Engineer: The target is the nucleotidyltransferase domain-containing protein from Skermania sp. ID1734.

Target sequence: MGFPGNRRPVRPLVRGSRQCSASRRRIVTESVNRLRAAASSAFVDSPVLFAYLFGSHAAGTATARSDIDVAVYCRPLPDLLALRLRMASVLTESSGLAGIEVVVLNGAPLALAGRVCECHVPIYCVDRAARARYESLINRRYREYKVHEERIARDLLARMAVGI

Starting minibinder: SSSSISRELADFFFRVVHEVFKSGDSFEVFKDELKKNGLLPNLSDDEIYLLYDILRFLYPHFNDPDELYDFFRDYRRFQ

Structure prediction before any mutation:
């Protein structure tokens, strides 16, 4: 009688409020140290102004299958895709950690930027003022968006069920 | 008939999530694949990211596309 059928609701899928209360100490300290060392090596002489570990590893909810989510903010560039791919490769090689996903915060969706600014571990920063201004702006905008986030998630899941 | 749209979405999501989660550009690839396929048109980038994040959470709990399809099919009944 359908273990995946009856009780897979949106509640476990929306992570907003539980991520707000996450402790940075829930992240394995060695992995954070390895990421910071890799970032210091990889991002020097790069356009990256600051970077964060975010997602499940920053929130302390990671499983063995979870990606290691890294967000970078850069000075303006013509080709952010090339930067993103290069940074993922270099971080993986330098850290020895598998499953590193890099996103670029410049022009990112507010839902992404807001989650990063709400719950993260800083791993690199060469411009503290730029970081502070960015976090202030995004946190303000995301609080307004977040009021609606659960409804948006439910609407998306309902749209995926259309035609059944 | 249009009954295959939801199954096509489940197959697409399972394939993309399974193949792409091992790269460092999973969201951008997911977004590009979703837009190319036109399966869920008119989503904003914010909605696409939220969908991607939901699927990353769901993916480890399902072993094949049929299980994911059954989950979406049954989800409507409990909302």
């Amino acid at each position: 009688m359908g273990f995946p059928g009856n009780r897979r609701p949106v509640r476990p899928l929306v992570r907003g409020s539980r991520q707000c209360s996450a402790s940075r100490r829930r992240i394995v300290t060695e992995s954070v140290n390895r990421l910071r060392a890799a970032a210091s090596s990889a991002f020097v002489d790069s356009p990256v102004l600051f970077a964060y570990l975010f997602g499940s590893h920053a929130a302390g909810t990671a499983t063995a299958r979870s990606d290691i989510d890294v967000a970078v903010y850069c000075r303006p560039l013509p080709d952010l895709l090339a930067l993103r791919l290069r940074m993922a490769s270099v971080l993986t090689e330098s850290s020895g950690l598998a499953g590193i996903e890099v996103v670029v915060l410049n022009g990112a969706p507010l839902a992404l930027a807001g989650r990063v600014c709400e719950c993260h571990v800083p791993i690199y920063c060469v411009d503290r003022a730029a970081r502070a201004r960015y976090e202030s702006l995004i946190n303000r905008r995301y609080r307004e968006y977040k009021v609606h986030e659960e409804r948006i998630a439910r609407d998306l899941l309902a749209r995926m069920a259309v035609g059944i | 008939s249009s009954s295959s749209i939801s199954r096509e979405l489940a197959d697409f999501f399972f394939r993309v999530v399974h193949e792409v989660f091992k790269s460092g550009d999973s969201f951008e690839v997911f977004k590009d694949e979703l837009k190319k396929n036109g399966l869920l048109p008119n989503l904003s980038d914010d909605e696409i990211y939220l969908l991607y994040d939901i699927l990353r959470f769901l993916y480890p709990h399902f072993n094949d596309p049929d299980e994911l399809y059954d989950f979406f099919r049954d989800y409507r009944r409990f909302q």

Analyst: All structures here are computed, and the binding outcomes are judged from those models rather than measured.

Engineer: The first round changes binder leucine 43 to lysine, in a loop resting against target Leu156. If built, would this variant be expected to bind better than the start?

Analyst: Probably not; it would fall short. The model finds no reliable placement for it. Losing a hydrophobic partner for Leu156 may be the cost.

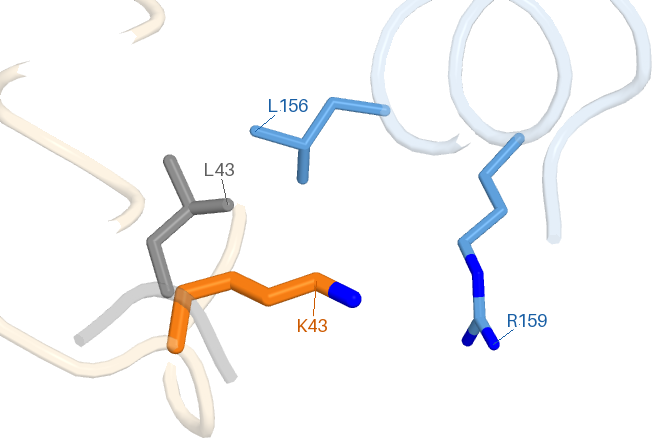
Binder leucine 43 to lysine, with the old side chain gray, the new one orange, and target Leu156 and Arg159 blue. Here and below, any dashes link polar atoms that lie close in one sampled model; the text goes by what most predictions agree on, which may be fewer bonds.

Engineer: Next come serine 6 to valine, glutamate 47 to threonine and arginine 76 to tyrosine. Binder Ser6 and Arg76 hydrogen-bond to the target backbone at Val162 and Ile164 respectively, while Glu47 touches target Leu156. Do these mutations affect predicted binding at all?

Analyst: Yes, they weaken it, and the pose is uncertain. Losing those hydrogen bonds could matter, but no single mutation can be blamed.

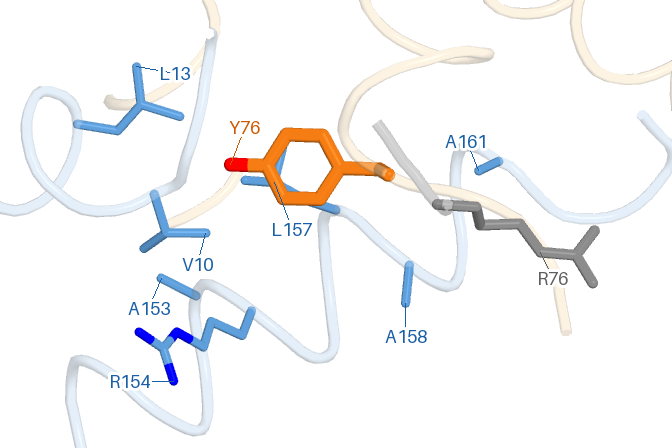
Arginine 76 to tyrosine, laid onto the earlier pose, near target Leu157, Ala158 and Ala161.

Engineer: Say whether phenylalanine 57 to valine hurts or helps. The ring sits on binder helix 3, against target Leu13.

Analyst: Neither, by prediction, so the start remains the baseline. Valine makes no consistent contact, and binder Arg56 loses its salt bridge to target Asp67. The ring appears dispensable.

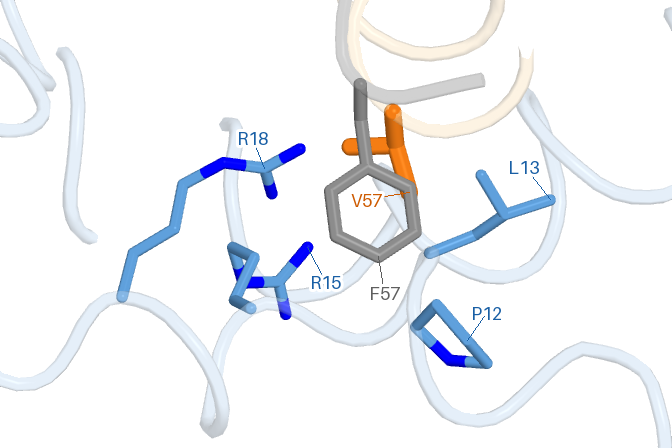
Phenylalanine 57 to valine, near target Pro12, Leu13 and Arg15.

Engineer: Binder Gly24, in a loop, shares a backbone hydrogen bond with target Val102. Is it correct that changing glycine 24 to phenylalanine outperforms the baseline?

Analyst: No, predicted binding is on par, and glycine stays. The variant's placement is too uncertain for contacts to explain the tie.

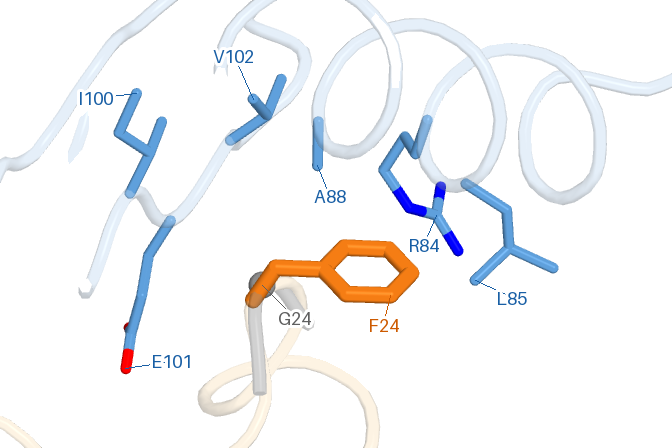
Glycine 24 to phenylalanine, near target Arg84, Leu85 and Val102.

Engineer: Now take leucine 40 to alanine with tyrosine 49 to phenylalanine. The binder's loop leucine grazes target Arg159 and Met160; its helix 3 tyrosine lies against target Pro109, Ala111 and Leu112. How does the pair change affinity?

Analyst: It is predicted to lower it, with no dependable pose. Either the smaller loop side chain or the missing hydroxyl could be responsible.

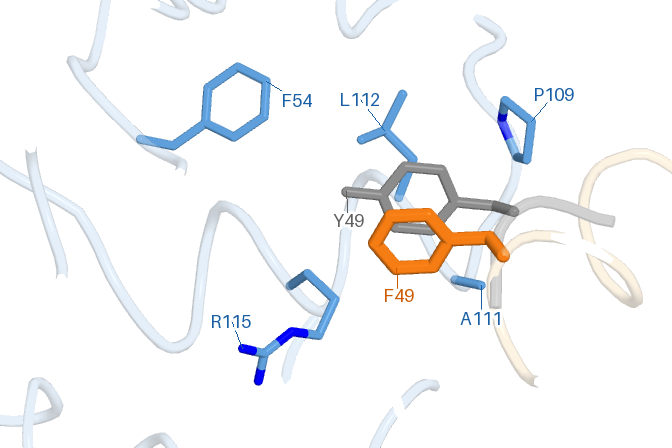
Tyrosine 49 to phenylalanine, near target Pro109, Ala111, Leu112 and Arg115.

Engineer: This round combines phenylalanine 21 to leucine, aspartate 46 to leucine and phenylalanine 57 to tyrosine. Binder Phe21 brushes target Asp67, and Phe57 meets target Leu13. Binder Asp46 touches target Pro109, Leu110 and Tyr145, and hydrogen-bonds to the backbone of Leu110 and Ala111. Would this variant beat the baseline?

Analyst: Probably not; modelled binding falls short, and its position is unresolved. Leucine cannot make aspartate's side-chain hydrogen bonds, a plausible cost, though the other mutations may contribute.

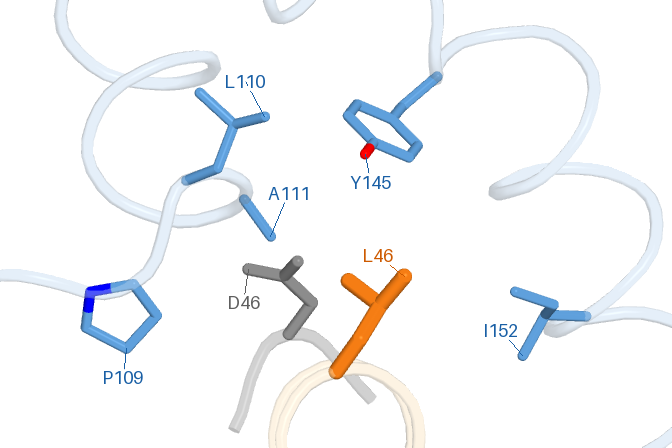
Aspartate 46 to leucine, near target Pro109, Leu110, Ala111 and Tyr145.

Engineer: Does leucine 51 to glutamine do anything to binding? That helix 3 residue contacts target Met160.

Analyst: Yes, it is expected to weaken it. No convincing complex emerges. A polar amide probably suits the greasy methionine less well than leucine does.

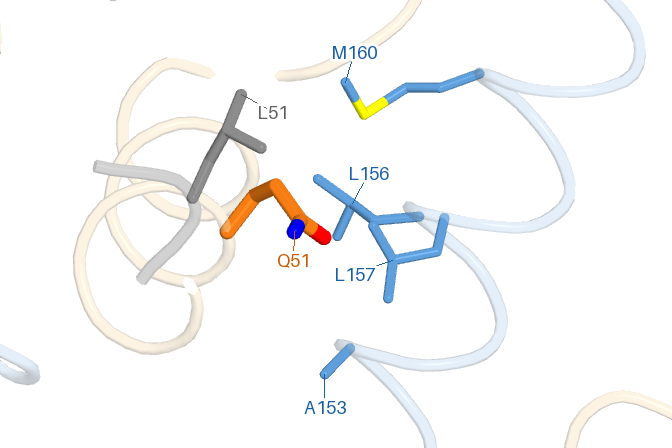
Leucine 51 to glutamine, near target Leu156, Leu157 and Met160.

Engineer: Say whether glutamate 28 to methionine, together with phenylalanine 57 to valine, hurts or helps. The glutamate, on helix 2, leans on target Arg84, and the ring on target Leu13.

Analyst: The pair helps predicted binding and becomes the baseline. The pose shifts: binder Met28 meets target Arg84 and Val103, and binder Tyr49 reaches target Arg115, while Val57 has no lasting contact. Since valine alone was neutral, methionine probably drives the gain, perhaps through hydrophobic contact with Val103.

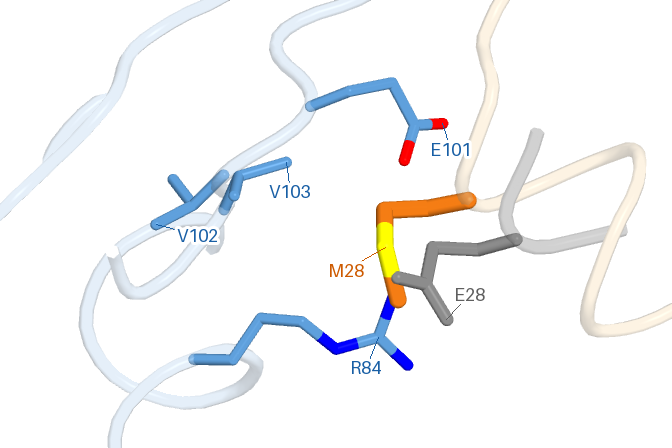
Glutamate 28 to methionine, with the old binder laid onto the new pose, near target Arg84 and Val103.

Engineer: Binder Asp46 now touches only target Pro109. Is it correct that aspartate 46 to glutamate outperforms this baseline?

Analyst: Correct, in the predictions, and it is kept. Glutamate still touches Pro109, while binder Asp25 gains hydrogen bonds to target Ser56 and Asp67. The longer acid may let the binder settle differently, but its own contacts don't explain the gain.

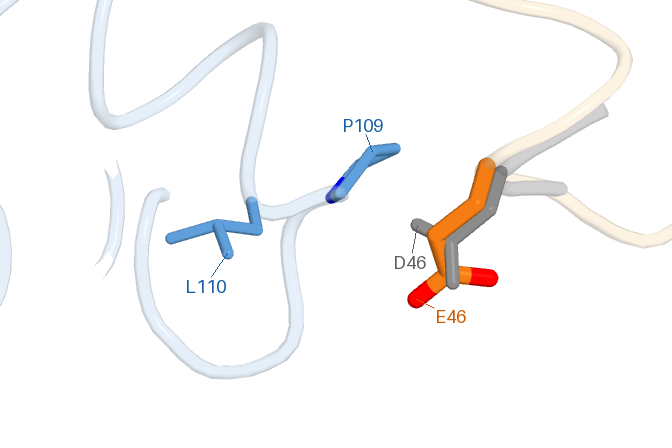
Aspartate 46 to glutamate, near target Pro109 and Leu110.

Engineer: How do glutamate 47 to isoleucine and tyrosine 69 to lysine change affinity? The glutamate now forms a salt bridge with target Arg159, and the tyrosine, on helix 4, rests on target Ile164.

Analyst: They lower predicted affinity sharply, leaving no trustworthy pose. Removing both a charge pair and an aromatic contact is a likely cause, though their shares can't be separated.

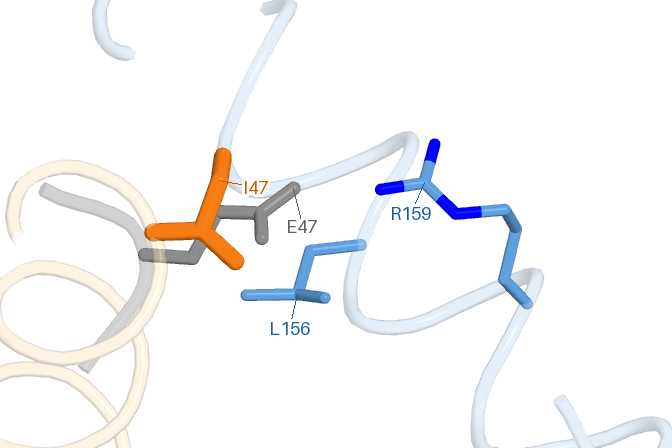
Glutamate 47 to isoleucine, near target Leu156 and Arg159.

Engineer: Consider leucine 40 to phenylalanine with tyrosine 75 to phenylalanine. The leucine skims target Met160; the tyrosine, on helix 4, contacts target Leu157. If built, would this variant be expected to bind better than the baseline?

Analyst: Most likely, yes, and both carry forward. Binder Phe40 settles against Met160, and Phe75 against target Arg154, Leu157 and Ala158. Binder Phe71 also gains target Leu13 and Leu157. Nonpolar rings seem to suit this largely hydrophobic helix face, though neither mutation is tested alone.

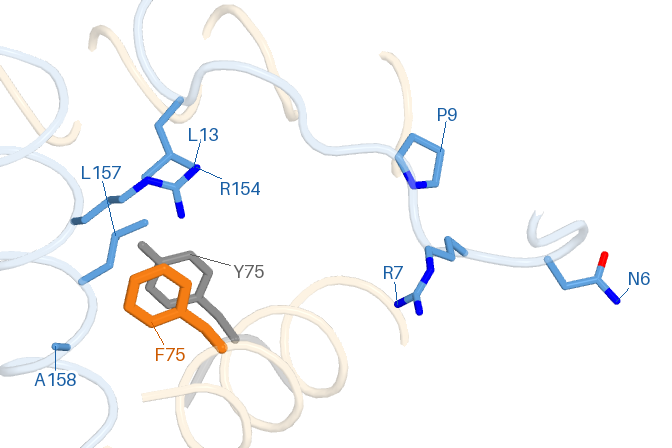
Tyrosine 75 to phenylalanine, near target Arg154, Leu157 and Ala158.

Engineer: Binder Asp53, on helix 3, pairs with target Arg115 but sits near the like-charged target Glu149. Does aspartate 53 to glutamate affect binding at all?

Analyst: Yes, it strengthens computed binding and joins the baseline. Glutamate keeps the salt bridge, adds packing against Arg115 and no longer crowds Glu149. Binder Arg56 also stops crowding Arg115. The extra reach probably spaces these charges better.

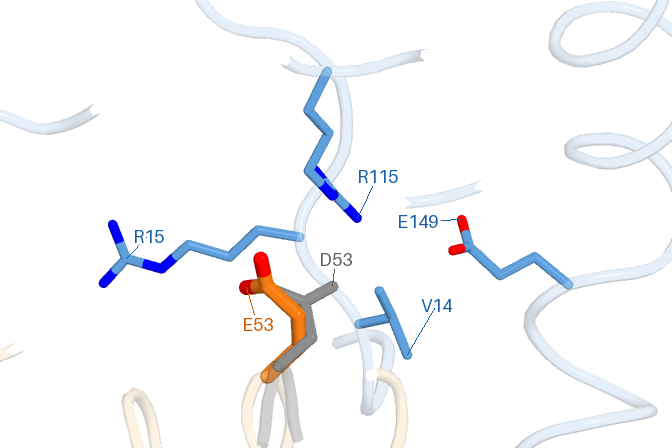
Aspartate 53 to glutamate, near target Arg115 and Glu149.

Engineer: Say whether arginine 76 to phenylalanine hurts or helps. This helix 4 arginine touches target Ala161 and Ile164, and hydrogen-bonds to the latter's backbone.

Analyst: It hurts predicted binding. The ring reaches target Leu157, Ala158 and Ala161, but the pose shifts, and binder Glu47, Phe71 and Phe72 lose contacts along that helix. The new packing apparently fails to repay those losses and the missing hydrogen bond.

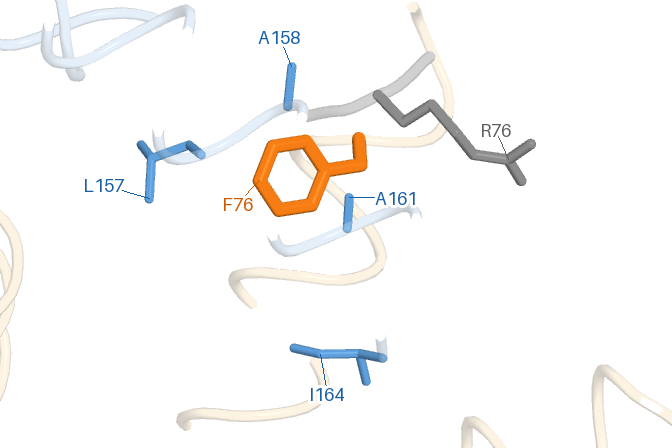
Arginine 76 to phenylalanine, near target Leu157, Ala158, Ala161 and Ile164.

Engineer: Next are serine 26 to glycine, leucine 58 to glutamine and phenylalanine 78 to leucine. The loop serine hydrogen-bonds to target Asp67 and Asp69 and touches Glu101; the others, on helices 3 and 4, make no regular target contact. Is it correct that this variant outperforms the baseline?

Analyst: Correct, as modelled, so all three stay. Binder Gly26 hydrogen-bonds through its backbone to target Asp67 and Glu101, and the backbones of binder Met28 and Val29 also engage Glu101. Binder Gln58 bonds to the backbone of target Pro12, while Leu78 just brushes target Phe3 and Arg154. The new hydrogen bonds may explain the gain, but credit belongs to the set.

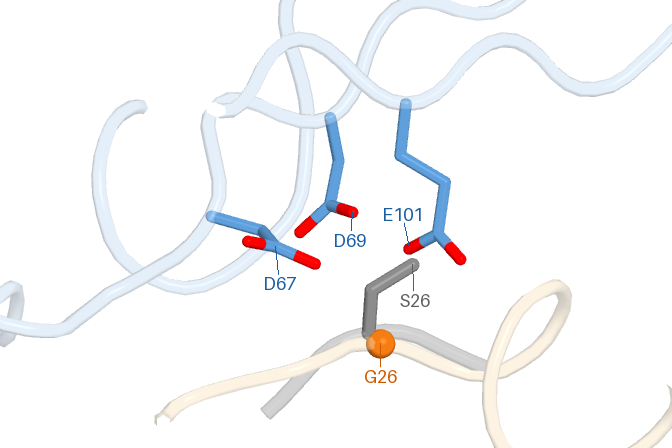
Serine 26 to glycine, near target Asp67, Asp69 and Glu101.

Engineer: How does serine 6 to alanine change affinity? That loop serine now only grazes target Ile164.

Analyst: It probably lowers it, by prediction. Alanine grazes Ile164 too, while binder His61 loses a hydrogen bond to target Arg11. The local contacts don't explain the drop.

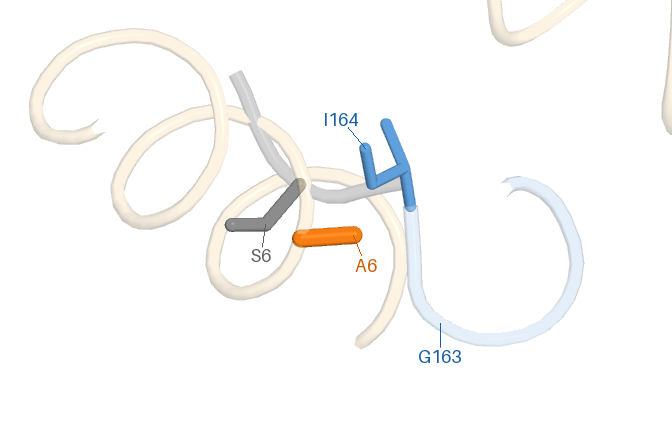
Serine 6 to alanine, near target Gly163 and Ile164.

Engineer: Which design comes out best overall?

Analyst: The one carrying Gly26, Met28, Phe40, Glu46, Glu53, Val57, Gln58, Phe75 and Leu78. It is predicted to bind far better than the start, with a confidently modelled interface.

Final sequence: SSSSISRELADFFFRVVHEVFKSGDGFMVFKDELKKNGLFPNLSDEEIYLLYEILRVQYPHFNDPDELYDFFRDFRRLQ

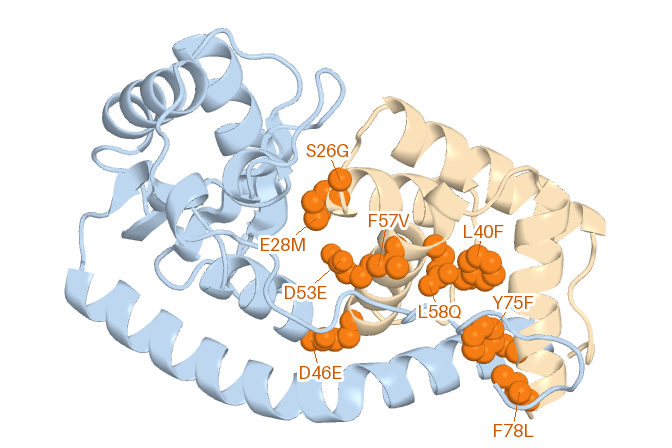
The final complex, with the target pale blue, the binder pale orange and side chains that differ from the start as orange spheres.

Engineer: What does this target want from a binder?

Analyst: The predictions favor hydrophobic coverage of the target from Ile152 to Ile164, supplied by binder Phe40, Leu50, Leu51, Ile54, Phe71, Phe72 and Phe75. Binder Tyr49 covers the patch around target Pro109, and Met28 reaches target Val103.

They also favor acids around that core: binder Glu47 and Glu53 for target Arg159 and Arg115, Asp32 for target Arg84, and Glu46 for the backbone of target Leu110. The binder backbone around Gly26 hydrogen-bonds to target Asp67 and Glu101, while polar Gln58 and His61 engage target Pro12 and Arg11.

They disfavor lysine at binder position 43, glutamine at 51, alanine at 6 and phenylalanine at 76, even though Ser6, Leu43 and Arg76 make no firm final contact. Variants that remove the acid at 46 or 47 also fare worse, though always alongside other mutations.